# Reshaping a Nanobody Surface for the Thioesterase YbgC

The target is the bacterial acyl-CoA thioester hydrolase YbgC, and the binder is a nanobody. Residues are numbered sequentially along each chain as shown.

Target sequence: MEIRVYYEDTDAGGVVYHSNYLKYFERGRTEYLRDRGFSVGEMARRGFVFPVVHLEIDYRAPALHDDLLRVETTVLEIKKSSLTFAHQVLRISDERLLVTGIVKLACVGPGMKPKRLPEEIIQVIKE

Starting nanobody sequence, the first baseline: QVQLQESGGGLVQTGGSLRLSCKASGRLFRRYVFAWSRQAPGKQREFVASILFGGRSTYYSGSVKGRFTVSRDNAKETVYLQMNDLKPEDSAVYYCAAEDLLKAPLYGVDYKYWGRGTQVTVSS

This is the structural model for those sequences.
């Protein structure tokens, strides 16, 4: 998944503000699921929502205005009521690794109570 | 804890090809960056290639770029090194290495887990 860095993404130092990488990660896992036939919006209408409950992130180098980024997303772990993704952000021009992250999502239903992942999503994600 | 076992080494003529395999055991194979390094007698261990957890992003030393291809199969928990157009200078013990994706260098040998190595010998 490709992202162009716009001025709105950067801070006064001309680099992407560190919290904006979390938004890039979210786009990455949203498109990961869409590519496999799952809409986050449709999942929410079916009573499945996925709050982030744990994050690990390593900032190796900054992204700059007008960089073209590739966000790569894969599943690390699937449990009954949680899903863990890995993300990496690369600059396409030089293939430099800029940021890596690990994001754990809980699967919850109404009232933020734990809910089992749908079987169909488990089967598709294992590949 | 990750354990690595290389295989596929052997004797090959100049211009030939070999494919090395590295079987990883342990949890969370997908969390690791893997690398290949090599060490010839009397020389320091040198970086050959690395591959990130997604399998798309690969990095090579200048001496092997264009001739070697690193790949990974997450389902089989195995990393491969396809070596084409082999030269006598490629003769070495080849090592597989692994490091956590948050720590791994893209180039170099600063990796936590190492295999025992497999010998590659390229004859004239």
């Amino acid at each position: 998944m490709e992202i162009r860095v716009y001025y709105e993404d950067t801070d006064a130092g001309g680099v992407v503000y560190h919290s904006n990488y979390l938004k890039y990660f979210e786009r990455g896992r949203t498109e990961y699921l869409r590519d496999r036939g799952f809409s986050v919006g449709e999942m929410a209408r079916r009573g499945f929502v996925f709050p982030v409950v744990h994050l690990e992130i390593d900032y190796r180098a900054p992204a700059l205005h007008d960089d073209l980024l590739r966000v790569e997303t894969t599943v690390l772990e699937i449990k009954k009521s949680s899903l863990t993704f890995a993300h990496q952000v690369l600059r396409i021009s030089d293939e430099r690794l800029l940021v890596t992250g690990i994001v754990k999502l809980a699967c919850v239903g109404p009232g933020m109570k734990p809910k089992r992942l749908p079987e169909e999503i488990i089967q598709v994600i294992k590949e | 804890q990750v354990q690595l076992q290389e295989s596929g080494g052997g004797l090959v003529q100049t211009g030939g090809s070999l494919r090395l395999s590295c079987k990883a055991s342990g949890r969370l194979f997908r969390r690791y960056v893997f690398a290949w390094s090599r060490q010839a007698p009397g020389k320091q261990r040198e970086f050959v290639a690395s591959i990130l957890f997604g399998g798309r992003s690969t990095y090579y030393s200048g001496s092997v770029k264009g001739r070697f291809t690193v790949s990974r199969d997450n389902a089989k928990e195995t990393v491969y090194l396809q070596m084409n157009d082999l030269k006598p200078e490629d003769s070495a013990v080849y090592y597989c290495a692994a490091e956590d994706l948050l720590k791994a260098p893209l180039y170099g040998v600063d990796y936590k887990y190492w295999g025992r190595g497999t010998q590659v010998t390229v004859s004239s």

All structures and binding effects described here are computed predictions; none has been measured.

## 1. Ala104Tyr

The first mutation, Ala104Tyr, falls in CDR3 of the nanobody and is predicted to impair binding. In the baseline, Ala104 contributes through its backbone, which hydrogen-bonds to Arg60 of the target, while its side chain is only a methyl group. With Tyr104 the model does not settle on a reliable placement, so the old and new contacts cannot be compared. A plausible reason is size: a large aromatic ring may not fit where a methyl group did. The baseline keeps Ala104.

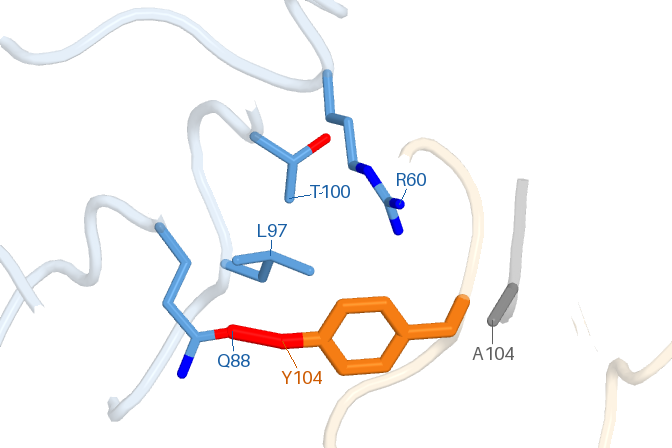
Close-up of Ala104Tyr, with the old side chain in gray, the new one in orange and target residues Arg60, Gln88, Leu97 and Thr100 in blue. Here and below, any dashes link polar atoms that lie close in one sampled model; the text follows the consensus of the predictions, so the two can differ.

## 2. Tyr59Asp

Trial 2 turns to CDR2 with Tyr59Asp, a mutation predicted to be severely harmful. Tyr59 of the binder packs against Glu95 of the target, and its side chain hydrogen-bonds to that residue's backbone. Asp59 leaves the model without a dependable pose. Asp is smaller than Tyr, has no ring and carries a negative charge, so repulsion from the acidic Glu95 probably contributes to the loss. Tyr59 stays in the baseline.

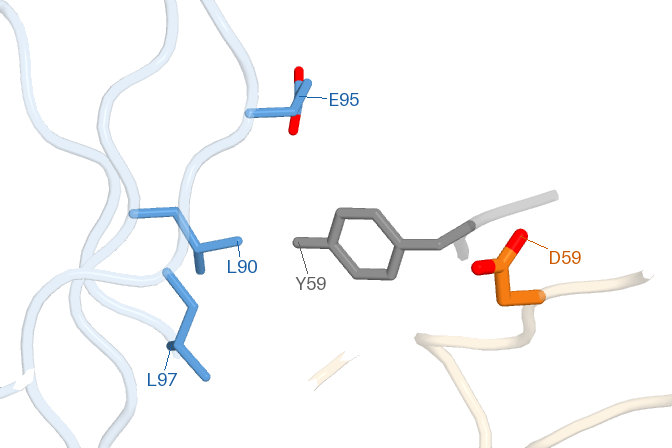
Close-up of Tyr59Asp, with target residues Leu90, Glu95 and Leu97.

## 3. Arg56Pro

Arg56Pro, also in CDR2, is predicted to be close to neutral. Arg56 of the binder lies against Arg70 and Glu72 of the target, an ambiguous setting: Glu72 has the opposite charge, but Arg70 has the same one. Pro56 makes no lasting contact with the target. Elsewhere, the binder's Phe53 loses its contact with target His87, and Tyr59 loses its hydrogen bond to the backbone of Glu95. That so much can go at so little predicted cost suggests that Arg56 gains little overall from its mixed surroundings. With no improvement, the baseline retains Arg56.

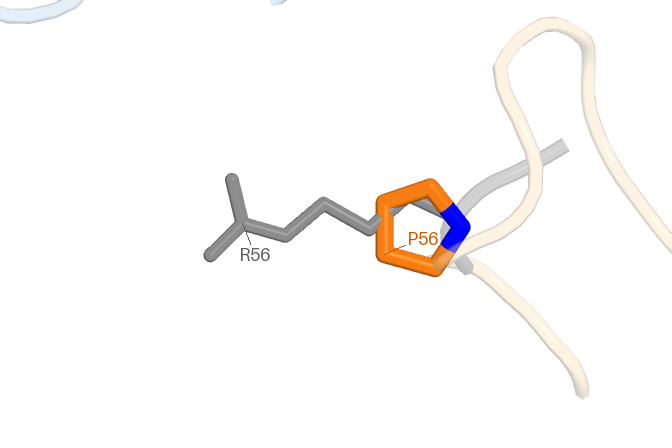
Close-up of Arg56Pro, with the old binder laid onto the new pose; no target residue is close enough to be drawn.

## 4. Leu52Met

In trial 4, the CDR2 mutation Leu52Met makes almost no difference to predicted binding. Leu52 rests against Gln88 of the target, and Met52 does the same. The nanobody's Arg30 also picks up a contact with target Leu76, with no visible benefit. Leu and Met are both hydrophobic and similar in size, which fits the even result. Leu52 remains in the baseline.

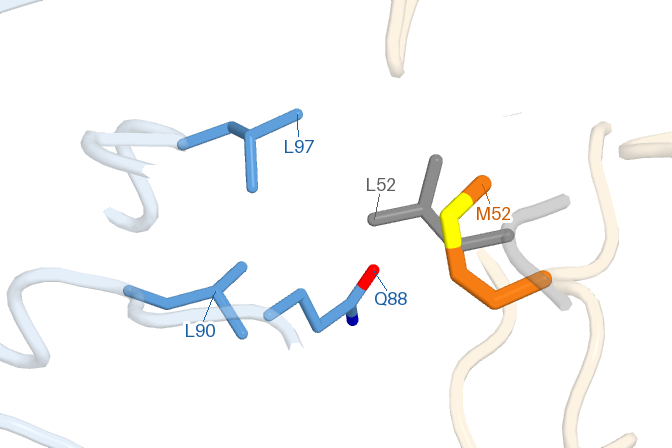
Close-up of Leu52Met, with target residues Gln88, Leu90 and Leu97.

## 5. Arg56Val

Position 56 is tested again, this time with Arg56Val, and here the mutation is predicted to be harmful. Val56 loses the contacts that Arg56 makes with target residues Arg70 and Glu72. Phe53 again loses His87, and Tyr59 again loses its hydrogen bond to the backbone of Glu95. These are the same changes seen with Pro56, which is predicted to be nearly neutral, so the contacts do not explain why Val56 fares worse. The baseline is unchanged.

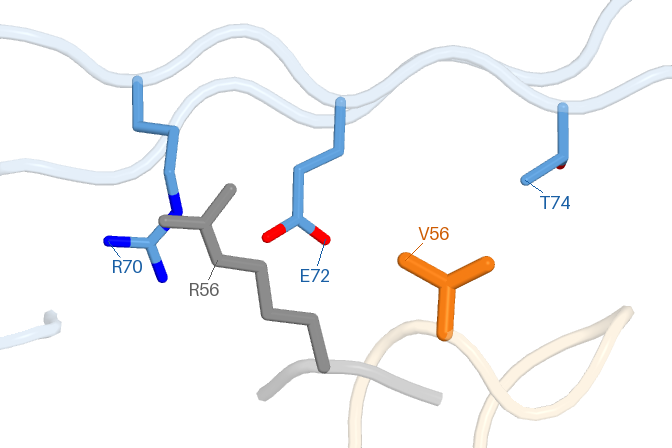
Close-up of Arg56Val, with target residues Arg70, Glu72 and Thr74.

## 6. Phe53Tyr

Phe53Tyr adds a single hydroxyl group to a CDR2 ring, and it is predicted to impair binding. Phe53 of the binder lies across Thr74, Ala86, His87 and Gln88 of the target. In the variant the whole pose shifts, and Tyr53 touches Leu76 instead. Tyr59 loses its hydrogen bond to the backbone of Glu95, and the binder's Arg56 moves near target Arg36, which has the same charge. The added polar group may be poorly suited to a surface that Phe53 covers with a purely hydrophobic ring. Phe53 is kept.

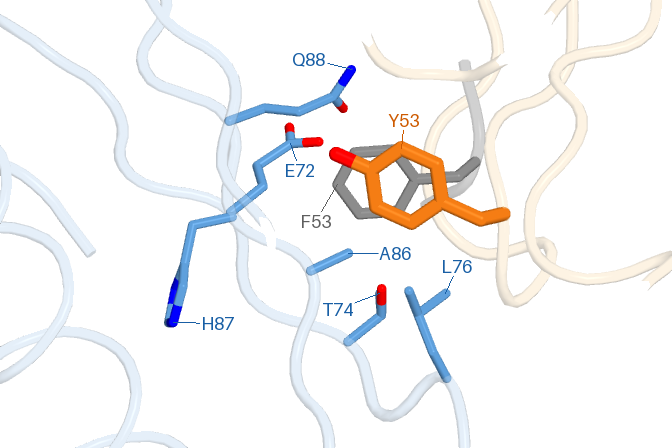
Close-up of Phe53Tyr, with target residues Glu72, Thr74, Leu76, Ala86, His87 and Gln88.

## 7. Leu101Arg

With Leu101Arg the trials return to CDR3, and the predicted effect is a large loss of binding. Leu101 of the binder packs on Thr100 and Ile102 of the target, while its backbone hydrogen-bonds to Arg60. For Arg101 the model finds no pose it can trust. The likely problem is charge: a hydrophobic side chain is replaced by a positive one in a region that already holds the target's Arg60. The baseline still carries Leu101.

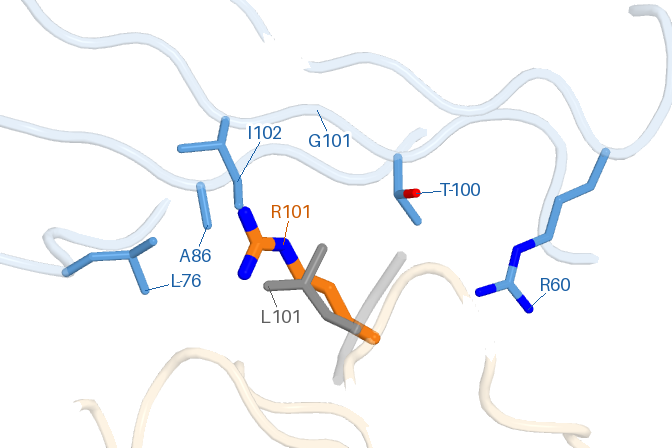
Close-up of Leu101Arg, with the variant laid onto the earlier design's pose and target residues Arg60, Leu76, Ala86, Thr100, Gly101 and Ile102.

## 8. Arg31Trp

Trial 8 makes the mutation Arg31Trp in CDR1, and it is predicted to be harmful. Arg31 of the nanobody forms a salt bridge with target Glu56 and also packs on Ile102. Trp31 yields no reliable pose. Trp could in principle cover Ile102, but it has no charge with which to answer Glu56, and the loss of that pairing is a reasonable explanation for the result. Arg31 stays.

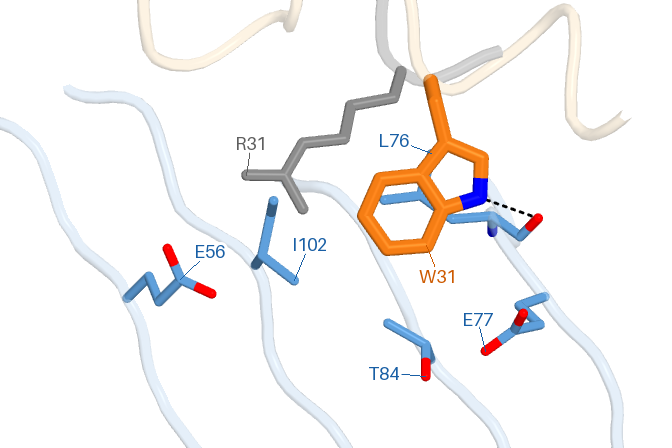
Close-up of Arg31Trp, with target residues Glu56, Leu76, Glu77, Thr84 and Ile102.

## 9. Arg27Gln

Arg27Gln, elsewhere in CDR1, is predicted to be essentially harmless. Arg27 has no steady contact with the target, and neither does Gln27. Removing a positive charge here changes little, as might be expected of a residue that takes no clear part in the interface. As there is no gain either, the baseline keeps Arg27.

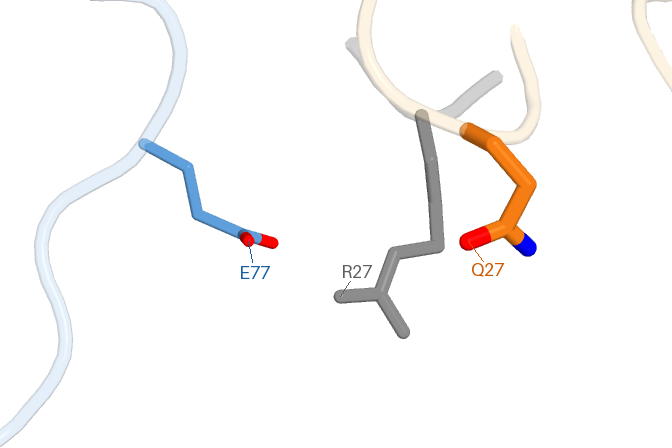
Close-up of Arg27Gln, with target residue Glu77.

## 10. Leu106Trp

For Leu106Trp, in CDR3, the prediction is weaker binding. Leu106 of the binder packs on Leu97 of the target, and Trp106 keeps that contact. Leu101 even gains one with target Leu76. The listed contacts therefore do not account for the loss; the much larger ring may be hard to accommodate, but the model does not show this directly. The baseline retains Leu106.

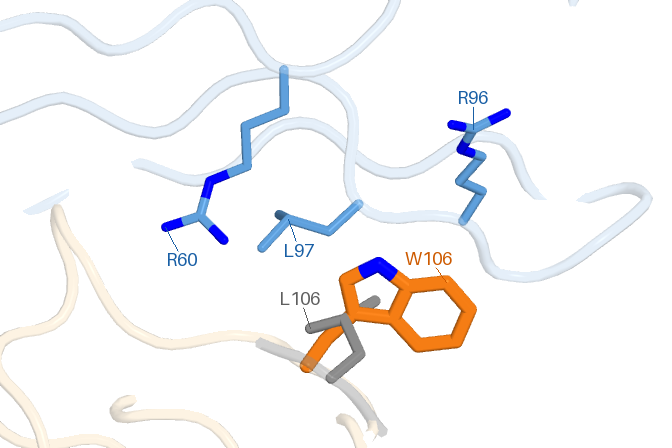
Close-up of Leu106Trp, with target residues Arg60, Arg96 and Leu97.

## 11. Arg56Tyr

A third replacement at position 56, Arg56Tyr, is predicted to be harmful. Tyr56 still packs on target Glu72 but no longer touches Arg70. Moving away from a residue of like charge might look attractive, yet Tyr56 also gives up the positive charge that suits Glu72. That trade may matter, though the near-neutral Pro56, which has no charge either, shows that it cannot be the whole story. Arg56 remains in place.

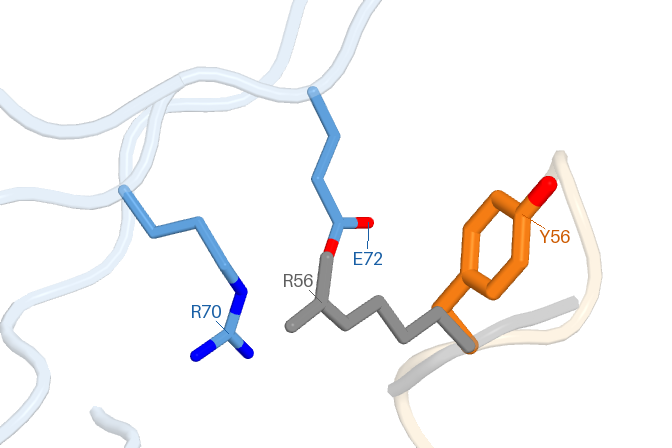
Close-up of Arg56Tyr, with target residues Arg70 and Glu72.

## 12. Leu52Ile

Leu52Ile rearranges the same atoms into a differently branched side chain, and predicted binding stays about level. Ile52 packs on target Gln88 just as Leu52 does. Tyr59 loses its hydrogen bond to the backbone of Glu95, but without a clear penalty. Together with Met52, this result suggests that the position accepts hydrophobic side chains of similar size. The baseline keeps Leu52.

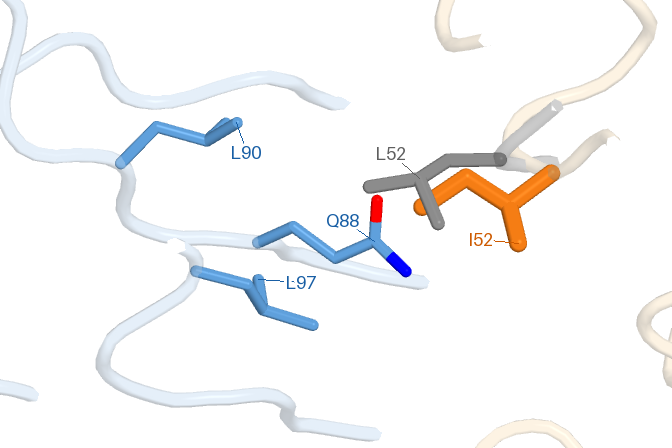
Close-up of Leu52Ile, with target residues Gln88, Leu90 and Leu97.

## 13. Leu101Phe

Leu101Phe places an aromatic ring at the CDR3 position where Arg was tried earlier, and it is predicted to improve binding. Phe101 keeps the backbone hydrogen bond to target Arg60 and the packing on Thr100 and Ile102, and it extends to Ala86, His87 and Gln88. The pose shifts as well. Leu102 of the binder gains a backbone hydrogen bond to Thr100 and a contact with Gly101, while Phe53 gains Leu76 but gives up His87 and Gln88, and Leu52 leaves Gln88. A larger hydrophobic side chain that can cover more of the target is the likely source of the gain. Phe101 is carried forward into the new baseline.

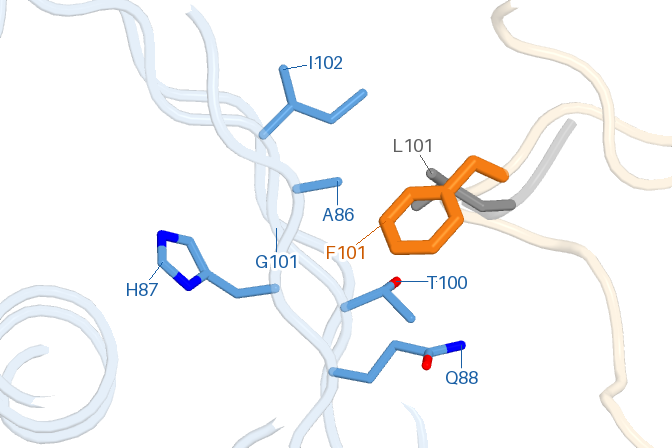
Close-up of Leu101Phe, with target residues Ala86, His87, Gln88, Thr100, Gly101 and Ile102.

## 14. Ser57Thr

Made on the Phe101 baseline, the CDR2 mutation Ser57Thr is predicted to impair binding. Ser57 has no steady target contact in this baseline, whereas Thr57 packs on target Leu90. The pose shifts again: Leu52 returns to Gln88, and Phe53 regains His87 and Gln88 but loses Leu76. In exchange, Phe101 loses Gln88 and Leu102 loses its backbone hydrogen bond to Thr100. The extra methyl group is small, but it may be enough to disturb the arrangement around Phe101. Ser57 stays.

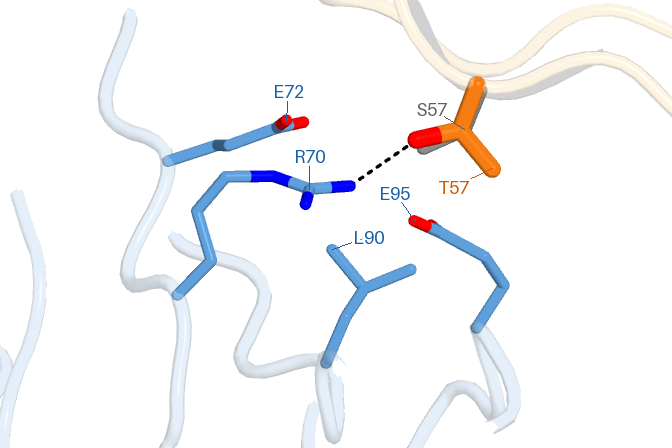
Close-up of Ser57Thr, with the old binder laid onto the new pose and target residues Arg70, Glu72, Leu90 and Glu95.

## 15. Phe101Trp

Phe101Trp enlarges the CDR3 ring further, and the predicted result is a large loss of binding. Phe101 of the baseline packs on Ala86, His87, Gln88, Thr100 and Ile102 of the target, with its backbone hydrogen-bonded to Arg60. With Trp101 the model reaches no trustworthy pose. Both side chains are aromatic, so the extra bulk of Trp is the likelier difficulty. The baseline keeps Phe101.

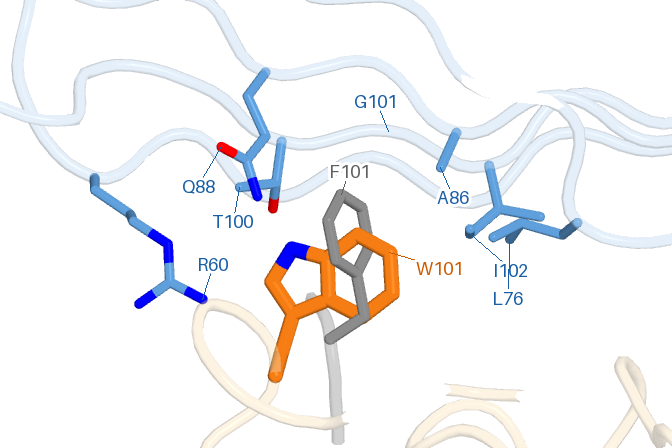
Close-up of Phe101Trp, with target residues Arg60, Leu76, Ala86, Gln88, Thr100, Gly101 and Ile102.

## 16. Leu106Gln

Leu106Gln swaps a hydrophobic CDR3 side chain for a polar one, and it is predicted to be helpful. Leu106 of the binder touches only Leu97 of the target. Gln106 keeps that contact, adds packing on Arg96, and its side chain hydrogen-bonds to the backbone of Glu95 and Leu97. Nearby, Ser57 and Tyr59 both gain hydrogen bonds to Gln88, and Tyr59 also packs on Leu90; Phe53 gives up Leu76 and Ala86. The gain probably comes from Gln106 offering polar groups to a backbone that Leu106 could not hydrogen-bond through its side chain. Gln106 joins Phe101 in the baseline.

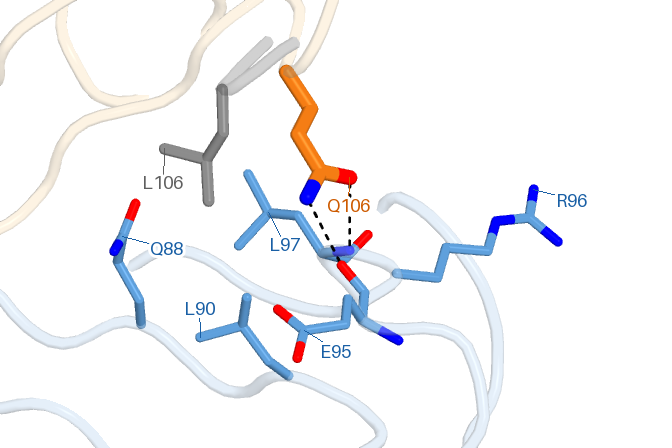
Close-up of Leu106Gln, with target residues Gln88, Leu90, Glu95, Arg96 and Leu97.

## The resulting design

The overall best design carries two mutations, Leu101Phe and Leu106Gln, and is predicted to bind far better than the starting nanobody.

Final nanobody sequence: QVQLQESGGGLVQTGGSLRLSCKASGRLFRRYVFAWSRQAPGKQREFVASILFGGRSTYYSGSVKGRFTVSRDNAKETVYLQMNDLKPEDSAVYYCAAEDFLKAPQYGVDYKYWGRGTQVTVSS

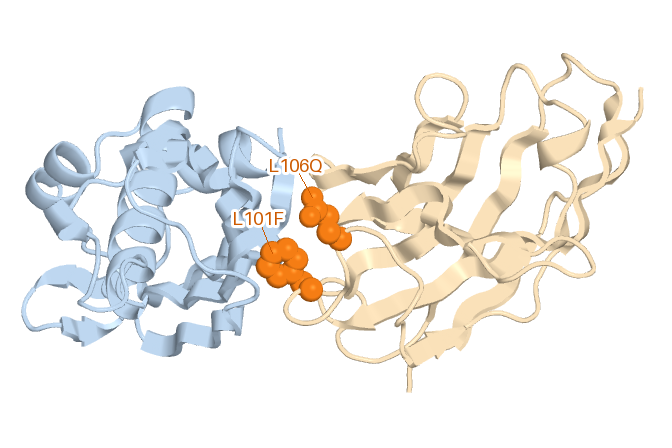
The whole final complex, with the target in pale blue, the binder in pale orange and the side chains that differ from the start as orange spheres.

## What this target wants from a binder

The predictions favor a binder whose CDR3 carries most of the interface. Position 101 calls for a hydrophobic side chain of the right size: Phe is favored over Leu, while the charged Arg and the bulkier Trp are both strongly disfavored. Beside it, Leu102 covers a broad patch from Glu56 to Asp58 and from Thr100 to Ile102 of the target, although no replacement tests it. Position 104 appears to need a small residue, since its contribution is a backbone hydrogen bond to Arg60. Position 106 favors Gln, which can both pack and hydrogen-bond to the target's backbone; Trp is disfavored there, though it was tried before Phe101 was in place.

The other loops support this core. At position 31, a positive charge to pair with target Glu56 is favored over an aromatic ring. Position 59 favors Tyr, and a negative charge near Glu95 is best avoided. Its hydrogen bond to the Glu95 backbone seems dispensable, however, since that bond disappears in some nearly neutral variants. Ser57 is favored over the slightly larger Thr, and Phe53 over the more polar Tyr, at least in the backgrounds tested.

Some positions teach caution instead. Position 52 tolerates Leu, Met or Ile, and position 27 tolerates the loss of its charge, so neither looks like a promising source of gains from similar swaps. At position 56, Pro is nearly neutral while Val and Tyr are harmful, a pattern that the contacts do not explain.